Engineer: The target is a DUF3221 domain-containing protein from Bacillaceae: MKKKYNLLLILFISSLLFACNTEDVKSIDEREVYVTFRGTIAKMITDDRAIVHWEEGGRTHRILVDLSVNSAVTFQVGDEVVVGYDGEIKESDPAQINTLSVELVD

The starting nanobody, numbered sequentially like the target, is: DVQLQESGGGSVQAGGSLTLSCTASGLISRIYLMGWYRQAPGKERELIATILSSGTIFYKDSVQGRFIITRDNTGDNTKSTVTLQMNRLKPEDTAVYYCNTDDSVTDEETWGQGTRVTVSS

In silico complex, binder last:
């Protein structure tokens, strides 16, 4: 059973700061954050996971991506992809994310 | 500029155990992952286990629960050793086992020469 819900609204949340504002104000539903980056698959770790290179600022970031979120596509090394995640990055090498989507570019 | 050496292969009866080692030397500060692959006669080489520099480990389903990868944390900066403990071996585990790594700067792969494992029924 997952918690979900309740989210319809946002101004009331600011006033509940003490007790249950943990719902984090909707935060307003910050759990609904969706951020993307574009990268190239550099290495397959398993059939379902890959290291994706994201070039930014003159650096190559290595991101561990869960390809199983899009099982309709057969991905391979060299593919350019757009990866969606929840905005949180666990710092490590490769960096780890909660992968929400992966789509081929082209 | 990384060199890999596997060891520990041999013959064992089904149900037995073996421990393989992969020792990396050279420019090991640039290793961010180590992988174990195997290739049975007439088959494609397959990735069976990976350990990332973070300590995160992935196993292929066919070995999950039977194989255990670990990393030696006691080496200096000139060598790094990863082991693969293989338990409850089956005849279908018969293969040449290779370790592999990528250079974190150049993305070049390095492979070991392989070590043979034979599991007889």
């Amino acid at each position: 059973m997952k918690k979900k819900y309740n989210l319809l609204l946002i101004l009331f949340i600011s006033s509940l700061l003490f007790a249950c504002n943990t719902e984090d104000v909707k935060s307003i539903d910050e759990r609904e954050v969706y951020v993307t980056f574009r990268g190239t698959i550099a290495k397959m770790i398993t059939d379902d996971r890959a290291i994706v290179h994201w070039e930014e600022g003159g650096r190559t970031h290595r991101i561990l991506v869960d390809l199983s979120v899009n099982s309709a596509v057969t991905f391979q090394v060299g593919d350019e992809v757009v990866v969606g995640y929840d905005g949180e990055i666990k710092e490590s090498d490769p960096a780890q994310i909660n992968t929400l989507s992966v789509e081929l570019v082209d | 500029d990384v060199q890999l050496q596997e060891s520990g292969g041999g013959s064992v009866q089904a149900g037995g155990s073996l421990t393989l080692s992969c020792t990396a030397s050279g420019l090991i500060s640039r290793i961010y992952l180590m992988g174990w692959y195997r290739q049975a006669p007439g088959k494609e080489r397959e990735l069976i286990a990976t350990i990332l520099s973070s300590g995160t480990i992935f196993y292929k389903d066919s070995v999950q629960g039977r194989f255990i990868i670990t990393r030696d944390n006691t080496g200096d900066n000139t060598k790094s050793t990863v082991t693969l403990q293989m338990n409850r071996l089956k005849p279908e585990d018969t293969a040449v086992y290779y370790c592999n790594t990528d250079d974190s700067v150049t993305d070049e792969e390095t492979w070991g020469q392989g070590t043979r494992v034979t599991v007889s029924s």

Analyst: All structures and binding effects here are computed, so experiments might tell a different story.

Engineer: The first trial is p.Asn100Pro in the binder's CDR3, where asparagine hydrogen-bonds to target Lys43. What happens?

Analyst: Predicted binding is weaker, so the starting design remains the baseline. Proline makes no lasting target contact. It probably costs the hydrogen bond and may also strain the backbone.

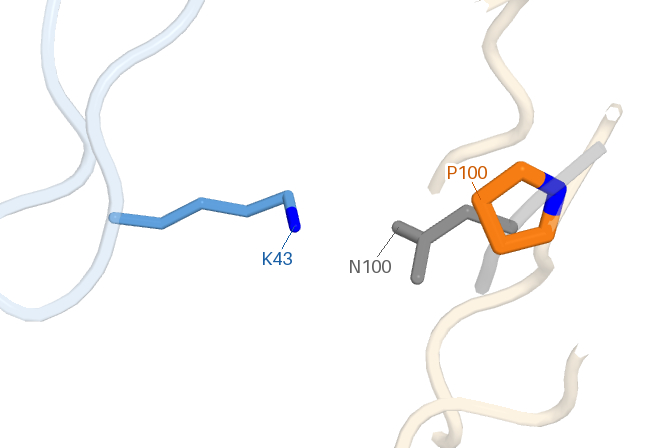
The swap p.Asn100Pro by target Lys43, with old side chains gray, new ones orange and target residues blue. The close-ups each come from a single predicted structure, whose polar contacts are dashed; some don't hold up in repeat predictions, and the text doesn't count them.

Engineer: How about p.Phe58Ile with p.Ser104Leu? Phe58 in CDR2 lies against target Ile45, Thr46, Arg49 and Leu64, while Ser104 in CDR3 makes a backbone hydrogen bond to target Arg62.

Analyst: Predicted affinity is far lower. The binder has no reliable placement, so the new contacts are unknown and neither swap can be singled out.

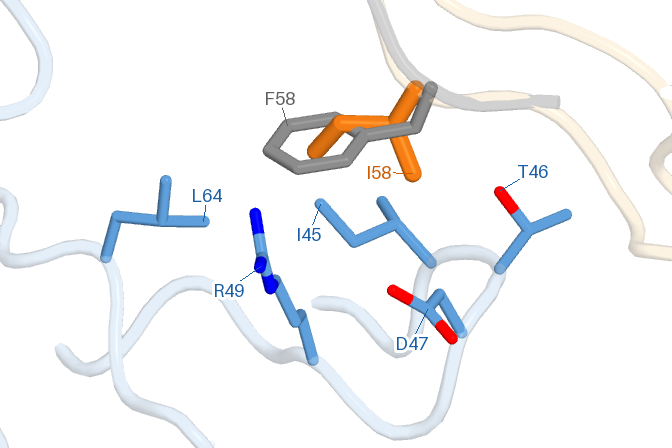
The swap p.Phe58Ile near target Ile45, Arg49 and Leu64.

Engineer: Take p.Tyr32Leu, p.Phe58His and p.Ser104Leu together. Besides those same contacts at 58 and 104, this involves CDR1's Tyr32, which rests on target Arg62.

Analyst: Predicted binding is much weaker, again without a trustworthy pose. Replacing two aromatic contacts at once may be too disruptive, but the three effects are inseparable.

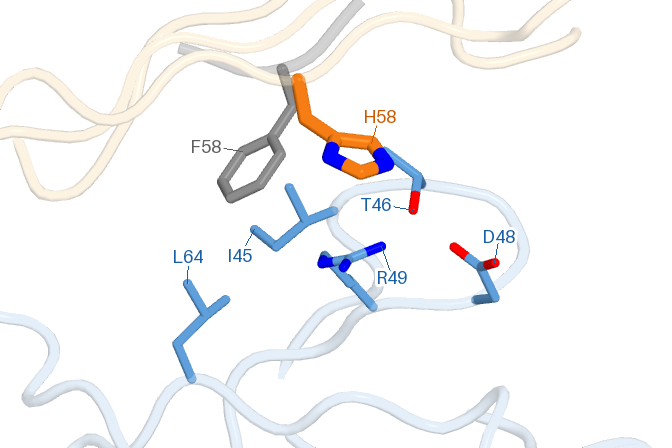
The swap p.Phe58His near target Ile45, Arg49 and Leu64.

Engineer: What about p.Ser54Lys? This CDR2 serine only grazes target Ser92 and Gln96.

Analyst: Predicted affinity drops, and the pose becomes uncertain. A long, charged side chain may be hard to fit beside that target loop.

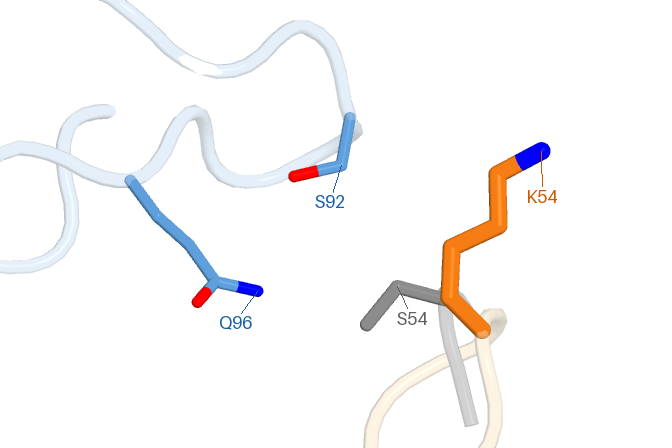
The swap p.Ser54Lys beside target Ser92 and Gln96.

Engineer: Suppose p.Thr56Met accompanies p.Phe58Ile. Thr56 in CDR2 hydrogen-bonds to target Gln96, and Phe58 covers the patch around target Ile45.

Analyst: The pair gives weaker predicted binding. Met56 lies against target Pro94 and Gln96, while Ile58 keeps target Ile45 and Leu64 but loses Thr46 and Arg49. The new packing may not repay the lost hydrogen bond and aromatic surface.

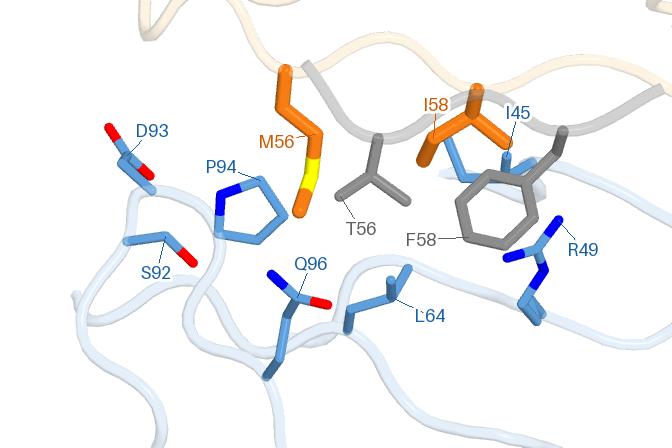
The swaps p.Thr56Met and p.Phe58Ile with target Ile45, Leu64, Pro94 and Gln96.

Engineer: Now combine p.Leu52Phe, p.Phe58Ile and p.Ser104Leu. Leu52 in CDR2 touches target Pro94, Phe58 covers the Ile45 patch, and Ser104 bonds to target Arg62.

Analyst: Predicted binding is stronger, and all three enter the baseline. Phe52 reaches target Ile51 as well as Pro94, Ile58 contacts target Ile45 and Leu64, and Leu104 keeps the backbone bond. Binder Tyr32 and Ser54 gain hydrogen bonds to target Asp93, though binder Ser53 and Asn100 lose theirs to the target. The other two swaps fared badly without Phe52, so it makes the difference here, probably by bridging two nonpolar residues with its larger ring.

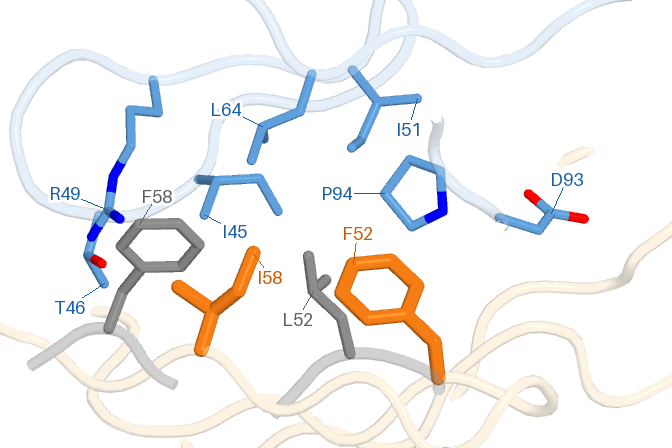
The swaps p.Leu52Phe and p.Phe58Ile with target Ile45, Ile51, Leu64 and Pro94.

Engineer: What does p.Tyr59Phe do? The backbone of this CDR2 tyrosine hydrogen-bonds to target Arg49.

Analyst: It lowers predicted affinity. Phe59 keeps that bond, so the contacts do not explain the loss.

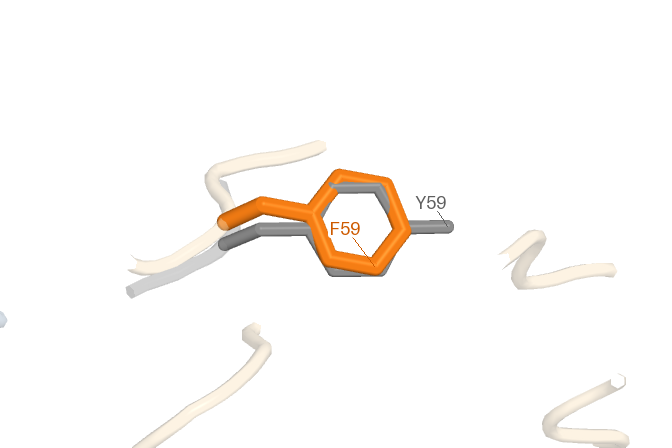
The swap p.Tyr59Phe, with no target residue near enough to draw.

Engineer: And p.Asp102Tyr? This CDR3 aspartate sits against target Lys43 and forms a salt bridge with it.

Analyst: Predicted binding weakens. Tyrosine still touches the lysine but cannot pair with its charge, which likely matters. Binder Tyr32 also loses its hold on target Arg62 and Asp93.

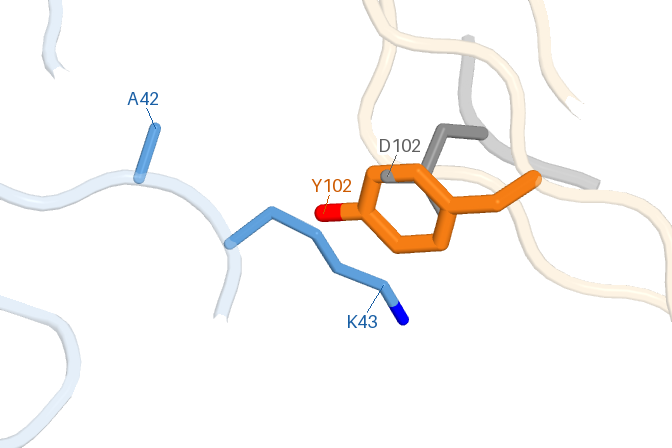
The swap p.Asp102Tyr by target Ala42 and Lys43.

Engineer: Consider p.Asn100Gln with p.Glu109Lys, both in CDR3. Asn100 now just brushes target Lys43, while Glu109 forms a salt bridge with it.

Analyst: Predicted affinity is essentially unchanged, and the baseline stays. Gln100 hydrogen-bonds to target Lys43, while Lys109 puts a like charge nearby. A gain and a loss may cancel, or neither may matter much.

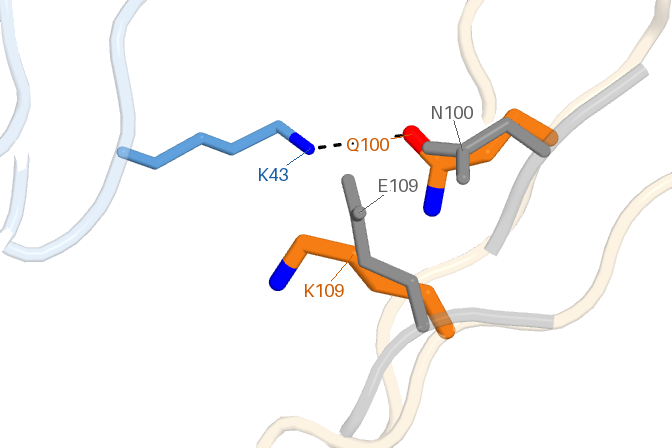
The swaps p.Asn100Gln and p.Glu109Lys around target Lys43.

Engineer: How does p.Ile58Tyr fare? The isoleucine nestles against target Ile45 and Leu64.

Analyst: Predicted binding is far weaker. Tyrosine keeps both contacts and adds target Arg49, but binder Asp61 loses contact with target Asp47, and binder Ser54 stops packing against target Asp93. Phenylalanine fitted here at the start, so the hydroxyl, or a ring combined with Phe52, may disturb the fit.

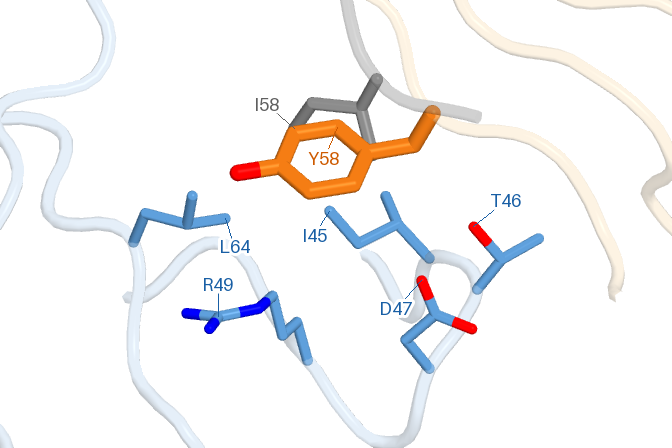
The swap p.Ile58Tyr near target Ile45, Arg49 and Leu64.

Engineer: What if p.Asp102Arg replaces the aspartate paired with target Lys43?

Analyst: Predicted affinity is lower. The binder adopts a different pose, with Arg102 against target Tyr34 and hydrogen-bonded to target Thr36. Repulsion from Lys43 is a plausible cause, and both replacements so far point to a need for negative charge here.

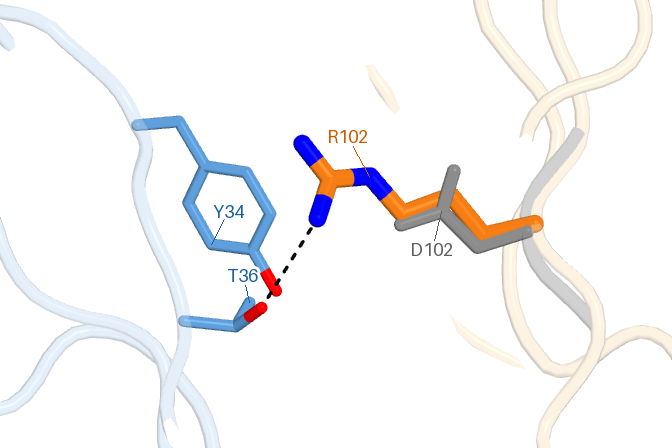
The swap p.Asp102Arg by target Tyr34 and Thr36, with the old binder overlaid on the new pose.

Engineer: Next come p.Tyr32Phe and p.Ser54Ala. Tyr32 contacts target Arg62 and Asp93, hydrogen-bonding to the latter. Ser54 touches Asp93 too and bonds to its backbone.

Analyst: Together they weaken predicted binding. Phe32 spreads over target Ile51, Arg62, Asp93 and Pro94, and Ala54 still touches Asp93, but both hydrogen bonds vanish. Extra packing apparently cannot replace the hydroxyls, though their separate shares are unknown.

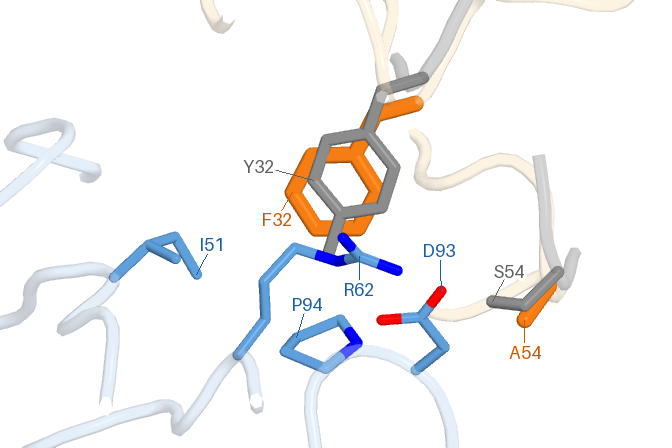
The swaps p.Tyr32Phe and p.Ser54Ala with target Ile51, Arg62, Asp93 and Pro94.

Engineer: Does p.Leu104Thr matter? The leucine's backbone bonds to target Arg62.

Analyst: Predicted binding is about the same, so leucine stays. Threonine keeps that bond and adds another to Arg62. An exposed hydrogen bond may gain little because water competes for it.

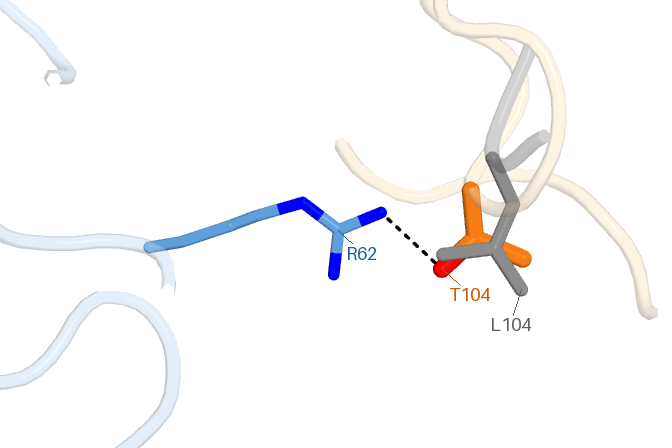
The swap p.Leu104Thr beside target Arg62.

Engineer: What of p.Tyr32His with p.Leu33Val in CDR1? Tyr32 engages target Arg62 and Asp93, and Leu33 leans on target Lys43.

Analyst: Predicted affinity falls. The pose shifts, His32 has no stable contact, and Val33 hardly reaches Lys43. Binder Ser54 also lets go of target Asp93. The shorter side chains may not span the gap, though either could be responsible.

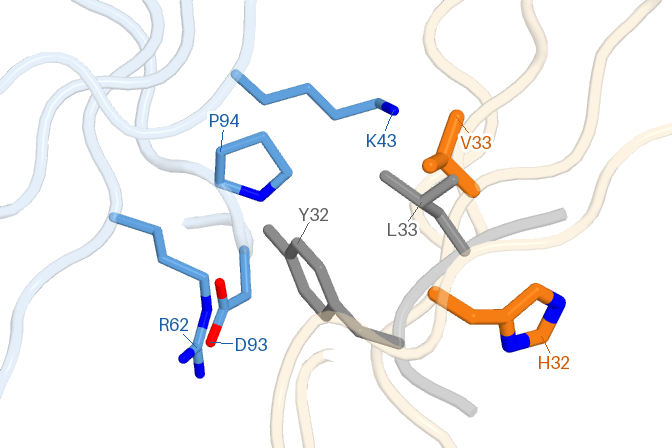
The swaps p.Tyr32His and p.Leu33Val with target Lys43, Arg62 and Asp93.

Engineer: Another trial joins p.Tyr32Pro, p.Leu33Phe and p.Asp102Pro. Tyr32 holds target Arg62 and Asp93, while Leu33 and Asp102 meet target Lys43.

Analyst: Predicted binding is much weaker, and no dependable pose emerges. The prolines remove a hydrogen-bonding ring and a bridging charge and could distort two loops, but no single swap can be blamed.

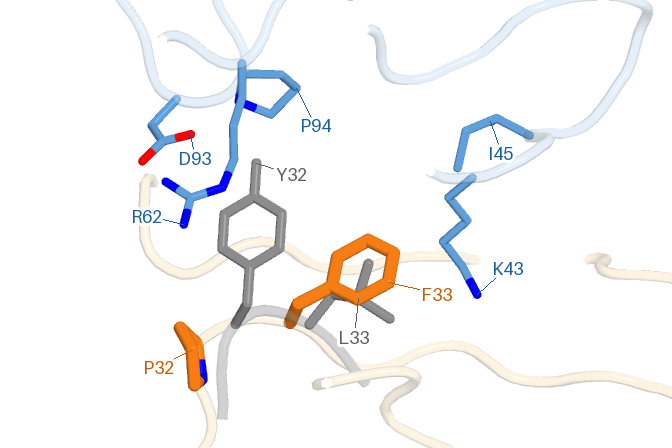
The swaps p.Tyr32Pro and p.Leu33Phe overlaid on the earlier pose, near target Lys43, Arg62 and Asp93.

Engineer: How about p.Asp107Lys? This CDR3 aspartate only skims target His53.

Analyst: Predicted affinity is higher, making this the new baseline. Lys107 has no persistent target contact, but binder Leu104 now packs against target Lys43 and Ile51. The benefit may be indirect, through the shape or overall charge of CDR3.

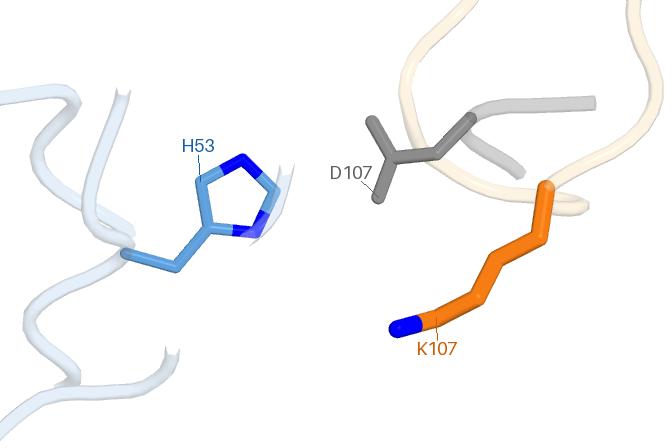
The swap p.Asp107Lys near target His53.

Engineer: And p.Thr56Met with p.Asp103Gly? Thr56 now just grazes target Ser92 and Asp93, and Asp103 in CDR3 has no regular target contact.

Analyst: Predicted binding strengthens, and both are carried forward. Met56 settles against target Pro94 and Gln96. Gly103 makes no steady contact, but binder Leu104 extends to target Ala42, while binder Tyr37 loses a hydrogen bond to target Lys43. Unlike in the earlier Met56 trial, threonine has no hydrogen bond to give up, and glycine may let CDR3 sit closer. Neither swap can be credited alone.

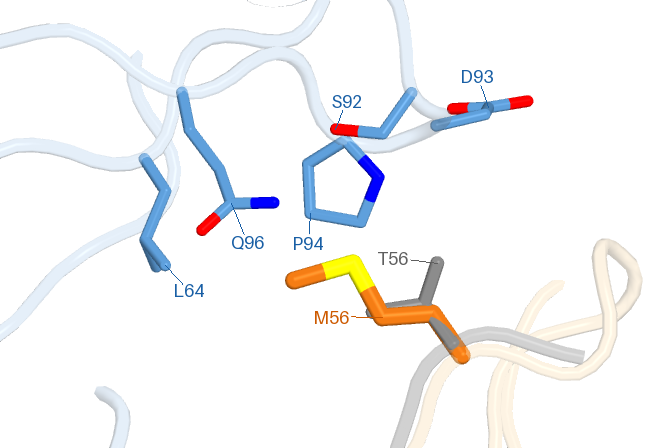
The swap p.Thr56Met with target Ser92, Asp93, Pro94 and Gln96.

Engineer: What about p.Phe52Leu with p.Leu104Lys? Phe52 spans target Ile51 and Pro94, and Leu104 covers target Ala42, Lys43 and Ile51.

Analyst: Predicted affinity is far lower, with no credible pose, so the baseline stands. Shrinking Phe52 probably loses packing, and Lys104 would bring positive charge near target Lys43 and Arg62. Either or both could account for it.

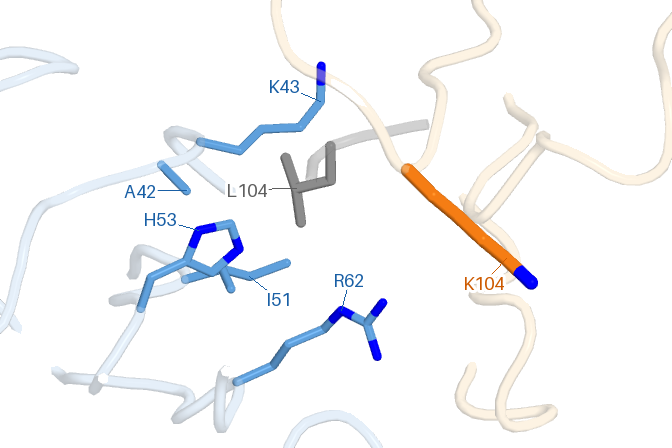
The swap p.Leu104Lys overlaid on the earlier pose, near target Ala42, Lys43, Ile51 and Arg62.

Engineer: Which design is best overall?

Analyst: It carries p.Leu52Phe, p.Thr56Met, p.Phe58Ile, p.Asp103Gly, p.Ser104Leu and p.Asp107Lys. Its predicted binding is far stronger than at the start, and its interface is confidently modelled. The sequence is: DVQLQESGGGSVQAGGSLTLSCTASGLISRIYLMGWYRQAPGKERELIATIFSSGMIIYKDSVQGRFIITRDNTGDNTKSTVTLQMNRLKPEDTAVYYCNTDGLVTKEETWGQGTRVTVSS

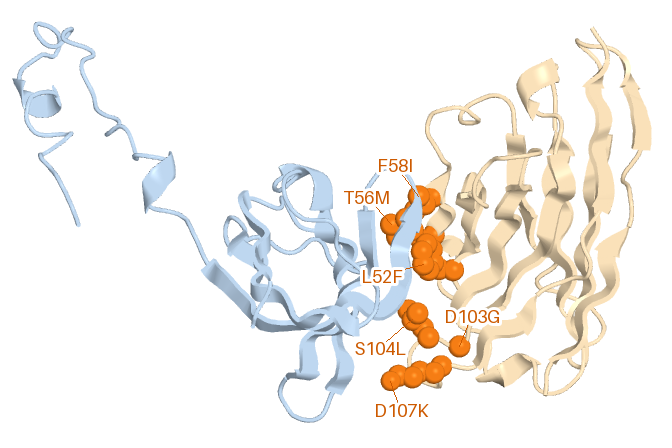
The final complex, with the target pale blue, the binder pale orange and side chains that differ from the start as orange spheres.

Engineer: So what does this target want from a binder?

Analyst: The predictions favor nonpolar packing bordered by specific polar contacts. Binder Phe52 bridges target Ile51 and Pro94, with the best support of any packing swap. Binder Ile58 covers target Ile45 and Leu64, and Met56 meets target Pro94 and Gln96, though both helped only in combinations. Binder Leu104 covers target Ala42, Lys43 and Ile51, although threonine did equally well on an earlier baseline.

Target Lys43 favors an acid at binder position 102, accompanied by Leu33 and a possibly less essential Glu109. Target Asp93 favors the hydroxyls of binder Tyr32 and Ser54. In the binder framework, Leu47 contacts target Ile45 and Thr46, and Lys60 pairs with target Asp47, though neither is varied here. Away from direct contact, the predictions favor Lys107 and keeping Tyr59.

They argue against tyrosine at binder position 58, lysine at 54, proline at 100, losing the acid at 102, and removing both hydroxyls facing target Asp93.